Researcher: The target is Nodulation protein S from Hyphomicrobiales: MRSSRSDIRRCFGCRFPKVLSPTHSKSGARPAIHGKLAPYCKRLTVIDVVPRAIARTRQRMKESSHINWIVADVRQFSTQQLFDLIVVAEVLYYLEDVAAIRTAVHNLVSMLAPSGHMVFGSAIDANCRRWGHVAGTETVIAMLNETLIEVEQLYCRGASVNEDCLLSRFQKSTT

The starting minibinder is: SVYEEALKILEEEGEDFLDDPKYLMAIRLAKKAIKKGDSKEVQKEEREILKEYLNFMKGEDEEIDEIIEKVIKILEEAEQ

Predicted complex (target, then binder):
Amino acid sequence: MRSSRSDIRRCFGCRFPKVLSPTHSKSGARPAIHGKLAPYCKRLTVIDVVPRAIARTRQRMKESSHINWIVADVRQFSTQQLFDLIVVAEVLYYLEDVAAIRTAVHNLVSMLAPSGHMVFGSAIDANCRRWGHVAGTETVIAMLNETLIEVEQLYCRGASVNEDCLLSRFQKSTT
Amino acid sequence: SVYEEALKILEEEGEDFLDDPKYLMAIRLAKKAIKKGDSKEVQKEEREILKEYLNFMKGEDEEIDEIIEKVIKILEEAEQ
């Protein structure tokens, strides 16, 4: 996924455990997604349900004063603000069932501005189910296609096929 | 078993991370391996699943990574 440095005004990020990118395949070096996003956003909101994850990341990025760090559950987070870019990586498969995932997806879409982009990346369904999760990326992509337009999809190879991920970018209608 | 040792390391050294769903999943996978039968094929499969997940977790938190590396090491020693 690529964007110009000044095109993005407000970004939302949800759980930053790993960065997914077209160049992130067989290498063990994976830069944190919030580090890649912060220079390109005038404002960045970061949520995670884990207080330690927020505290650790805030300390690492303490020079970035435009980041709003929030301990919150993605299903419950509510704001009147709309975001030009929403990035969700490696978080939704921890939810207890498909209905919970759908609730989170609908909440995220509701916060996306007209013409906004959503980037979603996660382990593929088969790999998530191997680990005991209910669903993975293909399931979420199907939900996003109900309301957004898929504009790009990339298959990201892991160290083995059991670590493969899918990265997709969606756009909200201008209307 | 090696999974009981892994579980002990995860729970005792990672006491501060038990509110993290990602860390709890590592614990769940170790518990699953303990509950499965002793056949060579079942135990190999459970070991690989746990190792895959632990490697997926690495790179985010240095304290968690140290714990994970200990667990991976004992799992690999059990393969020999």

Modeller: Every structure and change in binding here is predicted, not measured.

Researcher: What do the binder mutations Glu60Asp and Glu63Asp do to affinity?

Modeller: Nothing meaningful is predicted, so the template stays. The shorter Asp60 loses a hydrogen bond to the target's Lys18 backbone and only grazes its Pro17 and Arg56. Asp63 gives up a salt bridge to target Arg52. These contacts seem dispensable here.

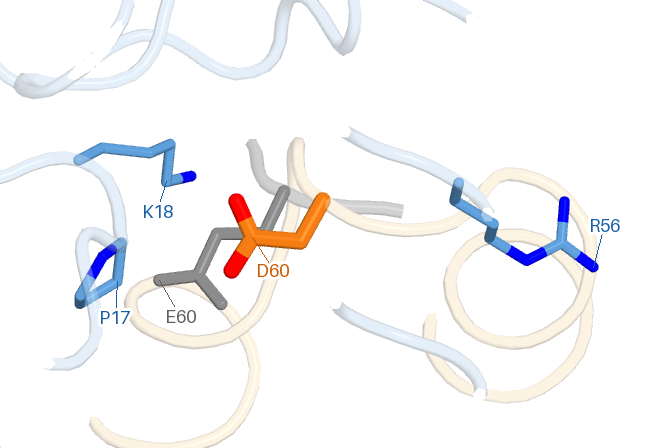
Glu60Asp beside target Pro17, Lys18 and Arg56, with the old side chain gray, the new one orange and target residues blue. In every panel, a dashed line is a polar contact in that particular model; only those that persist from model to model count as bonds in the text.

Researcher: Does Lys32Arg make this a weaker binder?

Modeller: No, a stronger one in the prediction, and it becomes the template. Lys32, in the binder's second helix, only brushes target Arg130. Arginine hydrogen-bonds to that residue's backbone, probably helped by its longer reach.

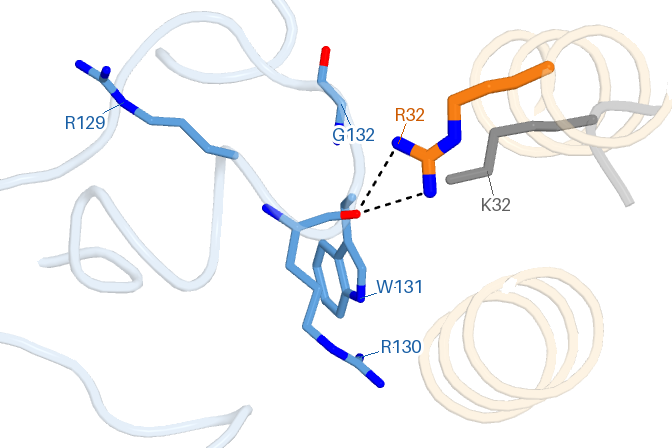
Lys32Arg beside target Arg130, Trp131 and Gly132.

Researcher: Is the variant with Phe17Leu and Phe56Leu a weaker or stronger partner?

Modeller: Apparently neither, by prediction, so both are set aside. Leu17 still rests against target Arg52. Leu56, in the third helix, keeps target Trp131 and trades Lys18 for Glu163. Smaller hydrophobic groups seem adequate at both positions.

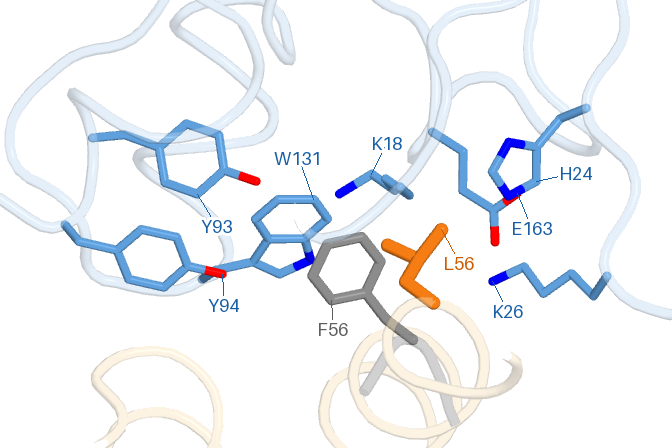
Phe56Leu near target Lys18, Trp131 and Glu163.

Researcher: Should Pro21Val with Arg32Leu be avoided?

Modeller: Yes, predicted binding drops sharply, and the template stands. Pro21, in the second helix, normally nestles against target Val49 and Tyr94, and leucine cannot make Arg32's side-chain hydrogen bond. The variant has no reliable placement on the target, so neither mutation can be singled out.

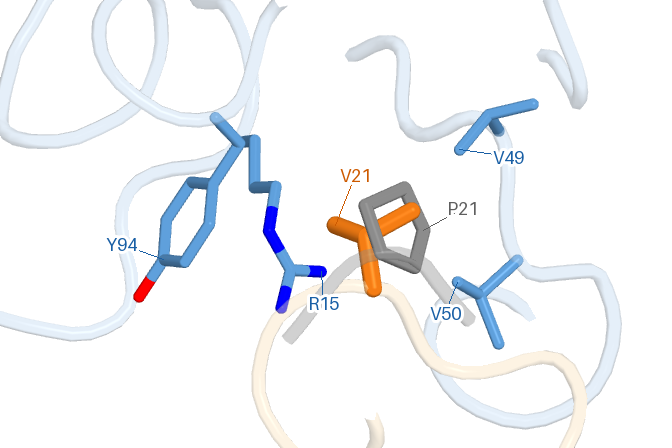
Pro21Val near target Val49, Val50 and Tyr94.

Researcher: Gain, loss or no change from Ile49Phe and Asp61Gln?

Modeller: A large predicted loss, so neither is kept. In the template, Ile49 lies against target Arg130 and Trp131, while the loop residue Asp61 pairs with target Arg52. Crowding or lost charge could matter, but the modelled complex is too uncertain to tell.

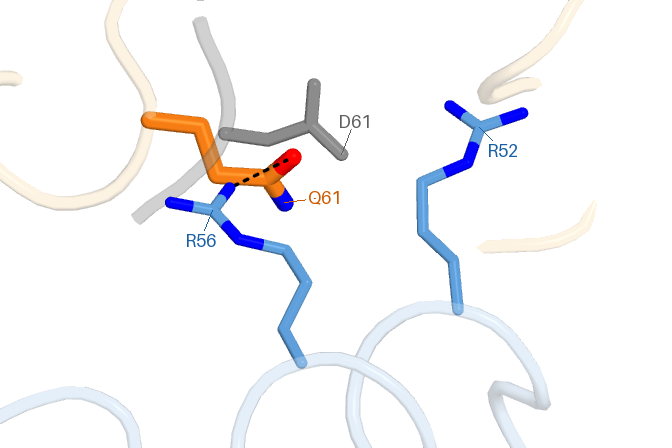
Asp61Gln near target Arg52 and Arg56.

Researcher: What do Arg32Lys and Glu62Gln do to affinity?

Modeller: They lower it in the prediction, and the template is unchanged. Lysine again loses the hydrogen bond to the target's Arg130 backbone, while binder position 62 has no lasting contact either way. Undoing the earlier gain is the likely cause.

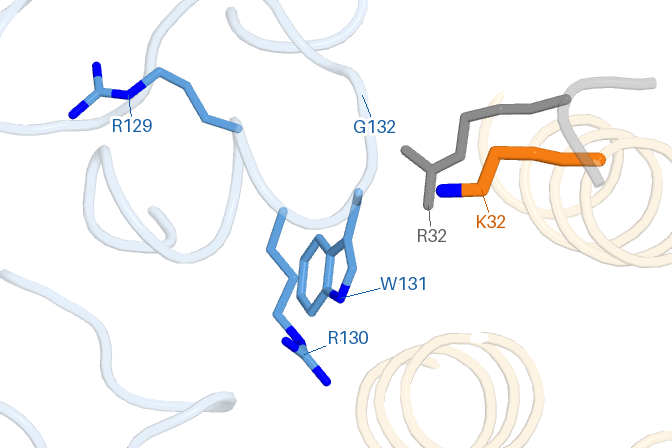
Arg32Lys beside target Arg130, Trp131 and Gly132.

Researcher: Do Met25His and Phe56Tyr weaken binding?

Modeller: No, they are predicted to strengthen it, and both enter the template. Met25 lies against target Trp131 and His133. Histidine keeps His133, adds Tyr94 and Gly132, and hydrogen-bonds to the Trp131 backbone, which methionine's side chain cannot do. Tyr56 retains target Lys18 and Trp131 and adds Leu20. The binder's Lys22 also meets target Pro17. Either mutation could be responsible.

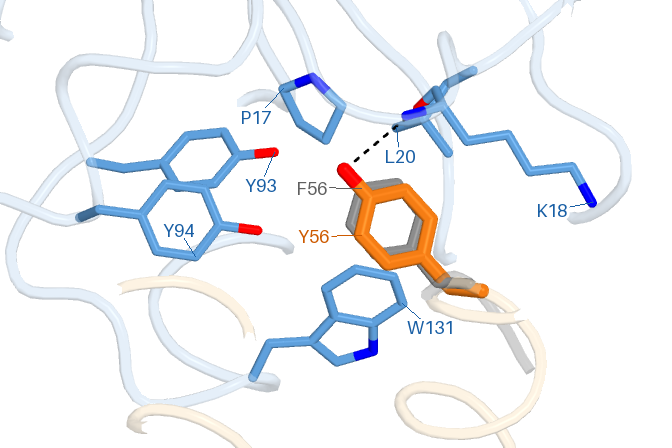
Phe56Tyr near target Lys18, Leu20 and Trp131.

Researcher: Is the variant with Asp16Trp and Ile64Tyr weaker or stronger?

Modeller: Neither, the prediction suggests, so the template holds. Asp16 hardly reaches target Arg52, whereas Trp16 leans on it and adds a backbone hydrogen bond. Binder position 64 stays out of contact. The binder's Tyr56 gains a hydrogen bond to target Glu90, but its Arg32 loses the one to target Arg130, perhaps offsetting the gains.

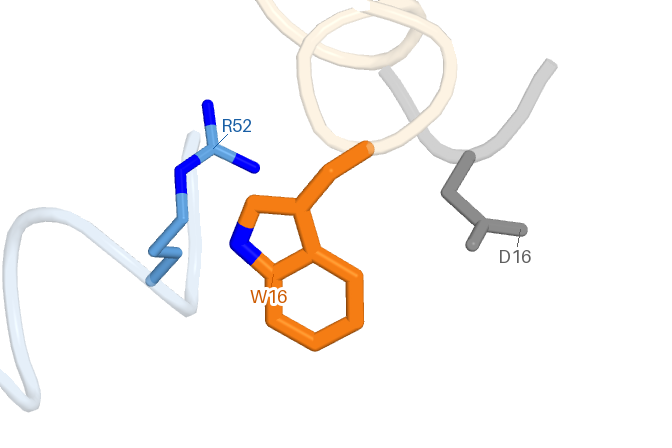
Asp16Trp beside target Arg52.

Researcher: Should Pro21Ser with Tyr53Phe be avoided?

Modeller: Yes, modelled binding falls, and both are dropped. Ser21 hydrogen-bonds to target Arg15 and keeps Tyr94 but leaves Val49. Phe53 still touches target Trp131, but has no hydroxyl to bond with Tyr94. The binder's Glu60 also loses a salt bridge to target Arg15. Any of these losses could contribute.

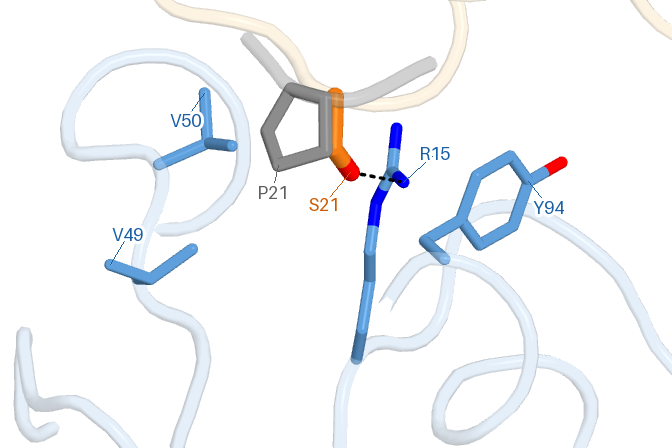
Pro21Ser near target Arg15, Val49 and Tyr94.

Researcher: Gain, loss or no change from Asp16Gln and Asp61Trp?

Modeller: No change is predicted, and neither is adopted. Gln16 makes a backbone hydrogen bond with target Arg52. Trp61 replaces salt bridges to target Arg52 and Arg56 with packing against both and Ala53. Its broad ring may compensate, so a charge at binder position 61 seems optional.

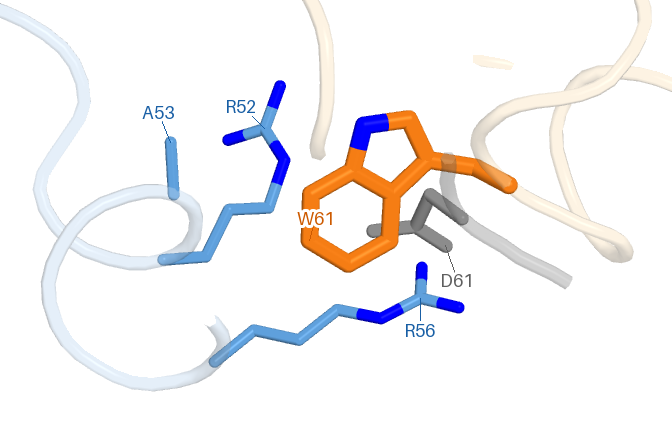
Asp61Trp beside target Arg52, Ala53 and Arg56.

Researcher: What does Lys58Ser do to affinity?

Modeller: Predicted affinity holds steady, as does the template. Lys58, in a binder loop, just skims target Lys18. Serine gains a backbone hydrogen bond there, while the binder's Lys22 leaves target Pro17, possibly an even trade.

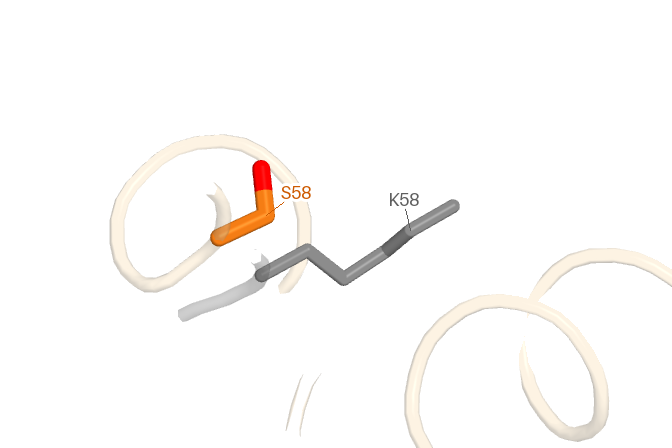
Lys58Ser, with no target residue close enough to draw.

Researcher: Do Glu60Asp and Ile74Lys make the binder weaker?

Modeller: No, stronger by prediction, and both join the template. Asp60 keeps target Pro17 and Arg56 but loses the bonds to Arg15 and Lys18. Position 74, in the binder's fourth helix, has no contact before or after. Meanwhile, the binder's Glu52 gains a hydrogen bond to target Trp131, and its Tyr56 bonds to target Glu90 and meets Glu163. That resettling may help, but Glu60Asp brought no gain in its earlier pairing, so the credit is unclear.

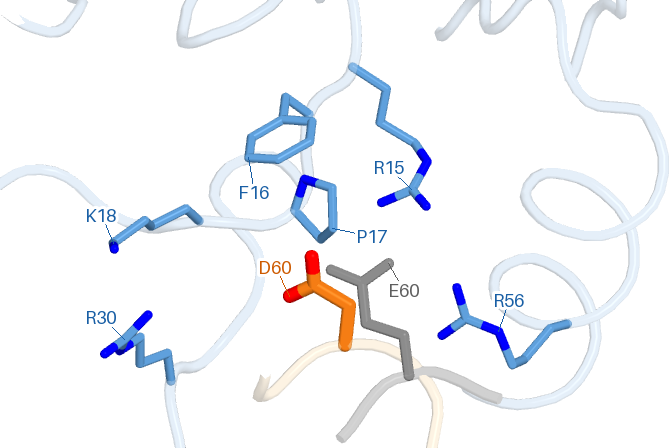
Glu60Asp near target Arg15, Pro17, Lys18 and Arg56.

Researcher: Is the variant with Pro21Phe and Lys58Leu a weaker or stronger partner?

Modeller: Much weaker, it appears from the prediction, so the template remains. Phe21 still touches target Val49 and Tyr94, but Leu58 loses a backbone hydrogen bond to target Arg30. The binder's Glu52 lets go of its bond to target Asn162, and its Tyr56 leaves target Glu90 and Glu163. The bulky ring may shift the binder, though this pair cannot establish that.

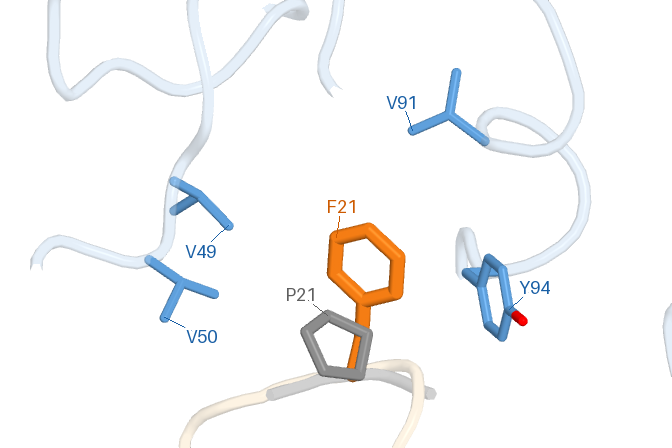
Pro21Phe near target Val49, Val91 and Tyr94.

Researcher: Should Glu52Met with Asn55Asp be avoided?

Modeller: Yes, computed binding drops, and neither is retained. Glu52, in the binder's third helix, forms a salt bridge with target Arg130 and hydrogen bonds with Trp131 and Asn162. Methionine only rests against Trp131. Binder position 55 makes no stable contact either way, but neighbouring Tyr56 loses its bonds to target Lys18 and Glu90. Losing the carboxylate is the likelier explanation.

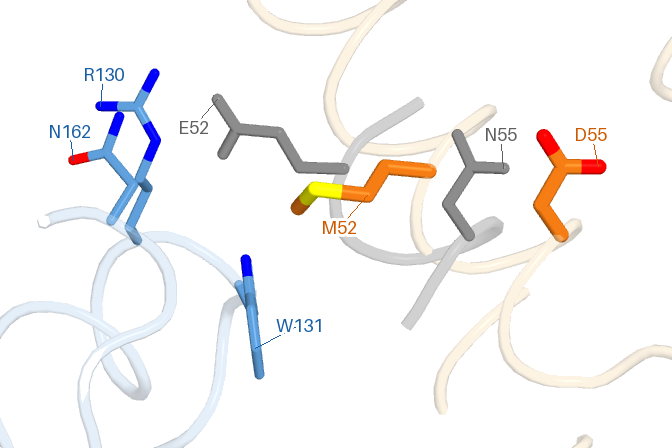
Glu52Met and Asn55Asp near target Arg130, Trp131 and Asn162.

Researcher: Gain, loss or no change from Ala30Leu and Ile67Val?

Modeller: A predicted gain, and both go into the template. Neither position, in the second and fourth helices respectively, holds a contact with the target before or after. The binder's Asp60 even loses its backbone bond to target Arg56. The contacts do not explain this result.

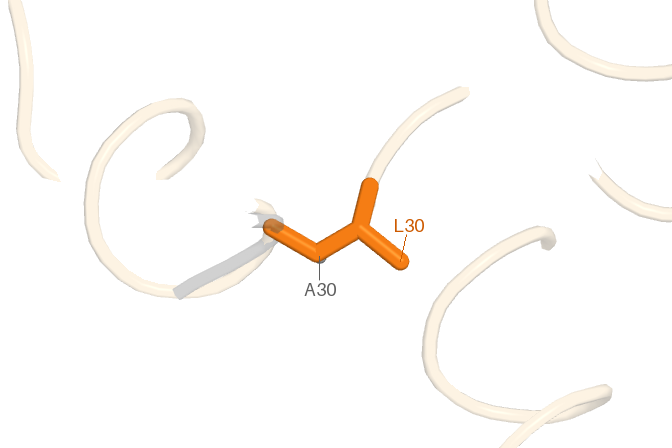
Ala30Leu, with no target residue close enough to draw.

Researcher: Which design is best overall?

Modeller: This latest template, predicted to bind far better than the start, with a confidently modelled interface. It carries Met25His, Ala30Leu, Lys32Arg, Phe56Tyr, Glu60Asp, Ile67Val and Ile74Lys.

Its sequence is: SVYEEALKILEEEGEDFLDDPKYLHAIRLLKRAIKKGDSKEVQKEEREILKEYLNYMKGDDEEIDEVIEKVIKKLEEAEQ

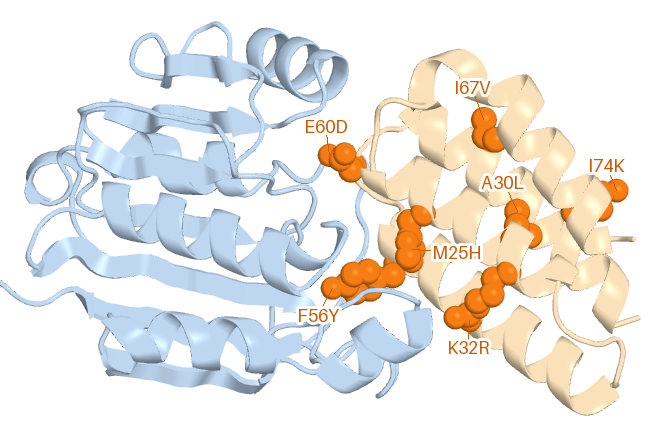
The final complex, with the target pale blue, the binder pale orange and side chains that differ from the start as orange spheres.

Researcher: What does this target want from a binder?

Modeller: The predictions favor covering the target's Tyr94 and Trp131 with side chains that both pack and hydrogen-bond, as the binder's His25, Tyr53 and Tyr56 do. The binder's compact Pro21 suits target Val49 and Tyr94, and its Leu29 and Ile49 supply hydrophobic contact with target Trp131. Arginine is favored over lysine at binder position 32, although its hydrogen bond is absent from the final model.

Acids suit the target's arginines: binder Glu45 and Glu52 meet Arg130, while binder Asp61 and Glu63 meet Arg52, though that second patch tolerates some substitutions.

The predictions argue against replacing the binder's Pro21, removing Glu52's charge or Tyr53's hydroxyl, or combining Ile49Phe with Asp61Gln. Each warning rests on paired mutations, so the individual culprits remain uncertain.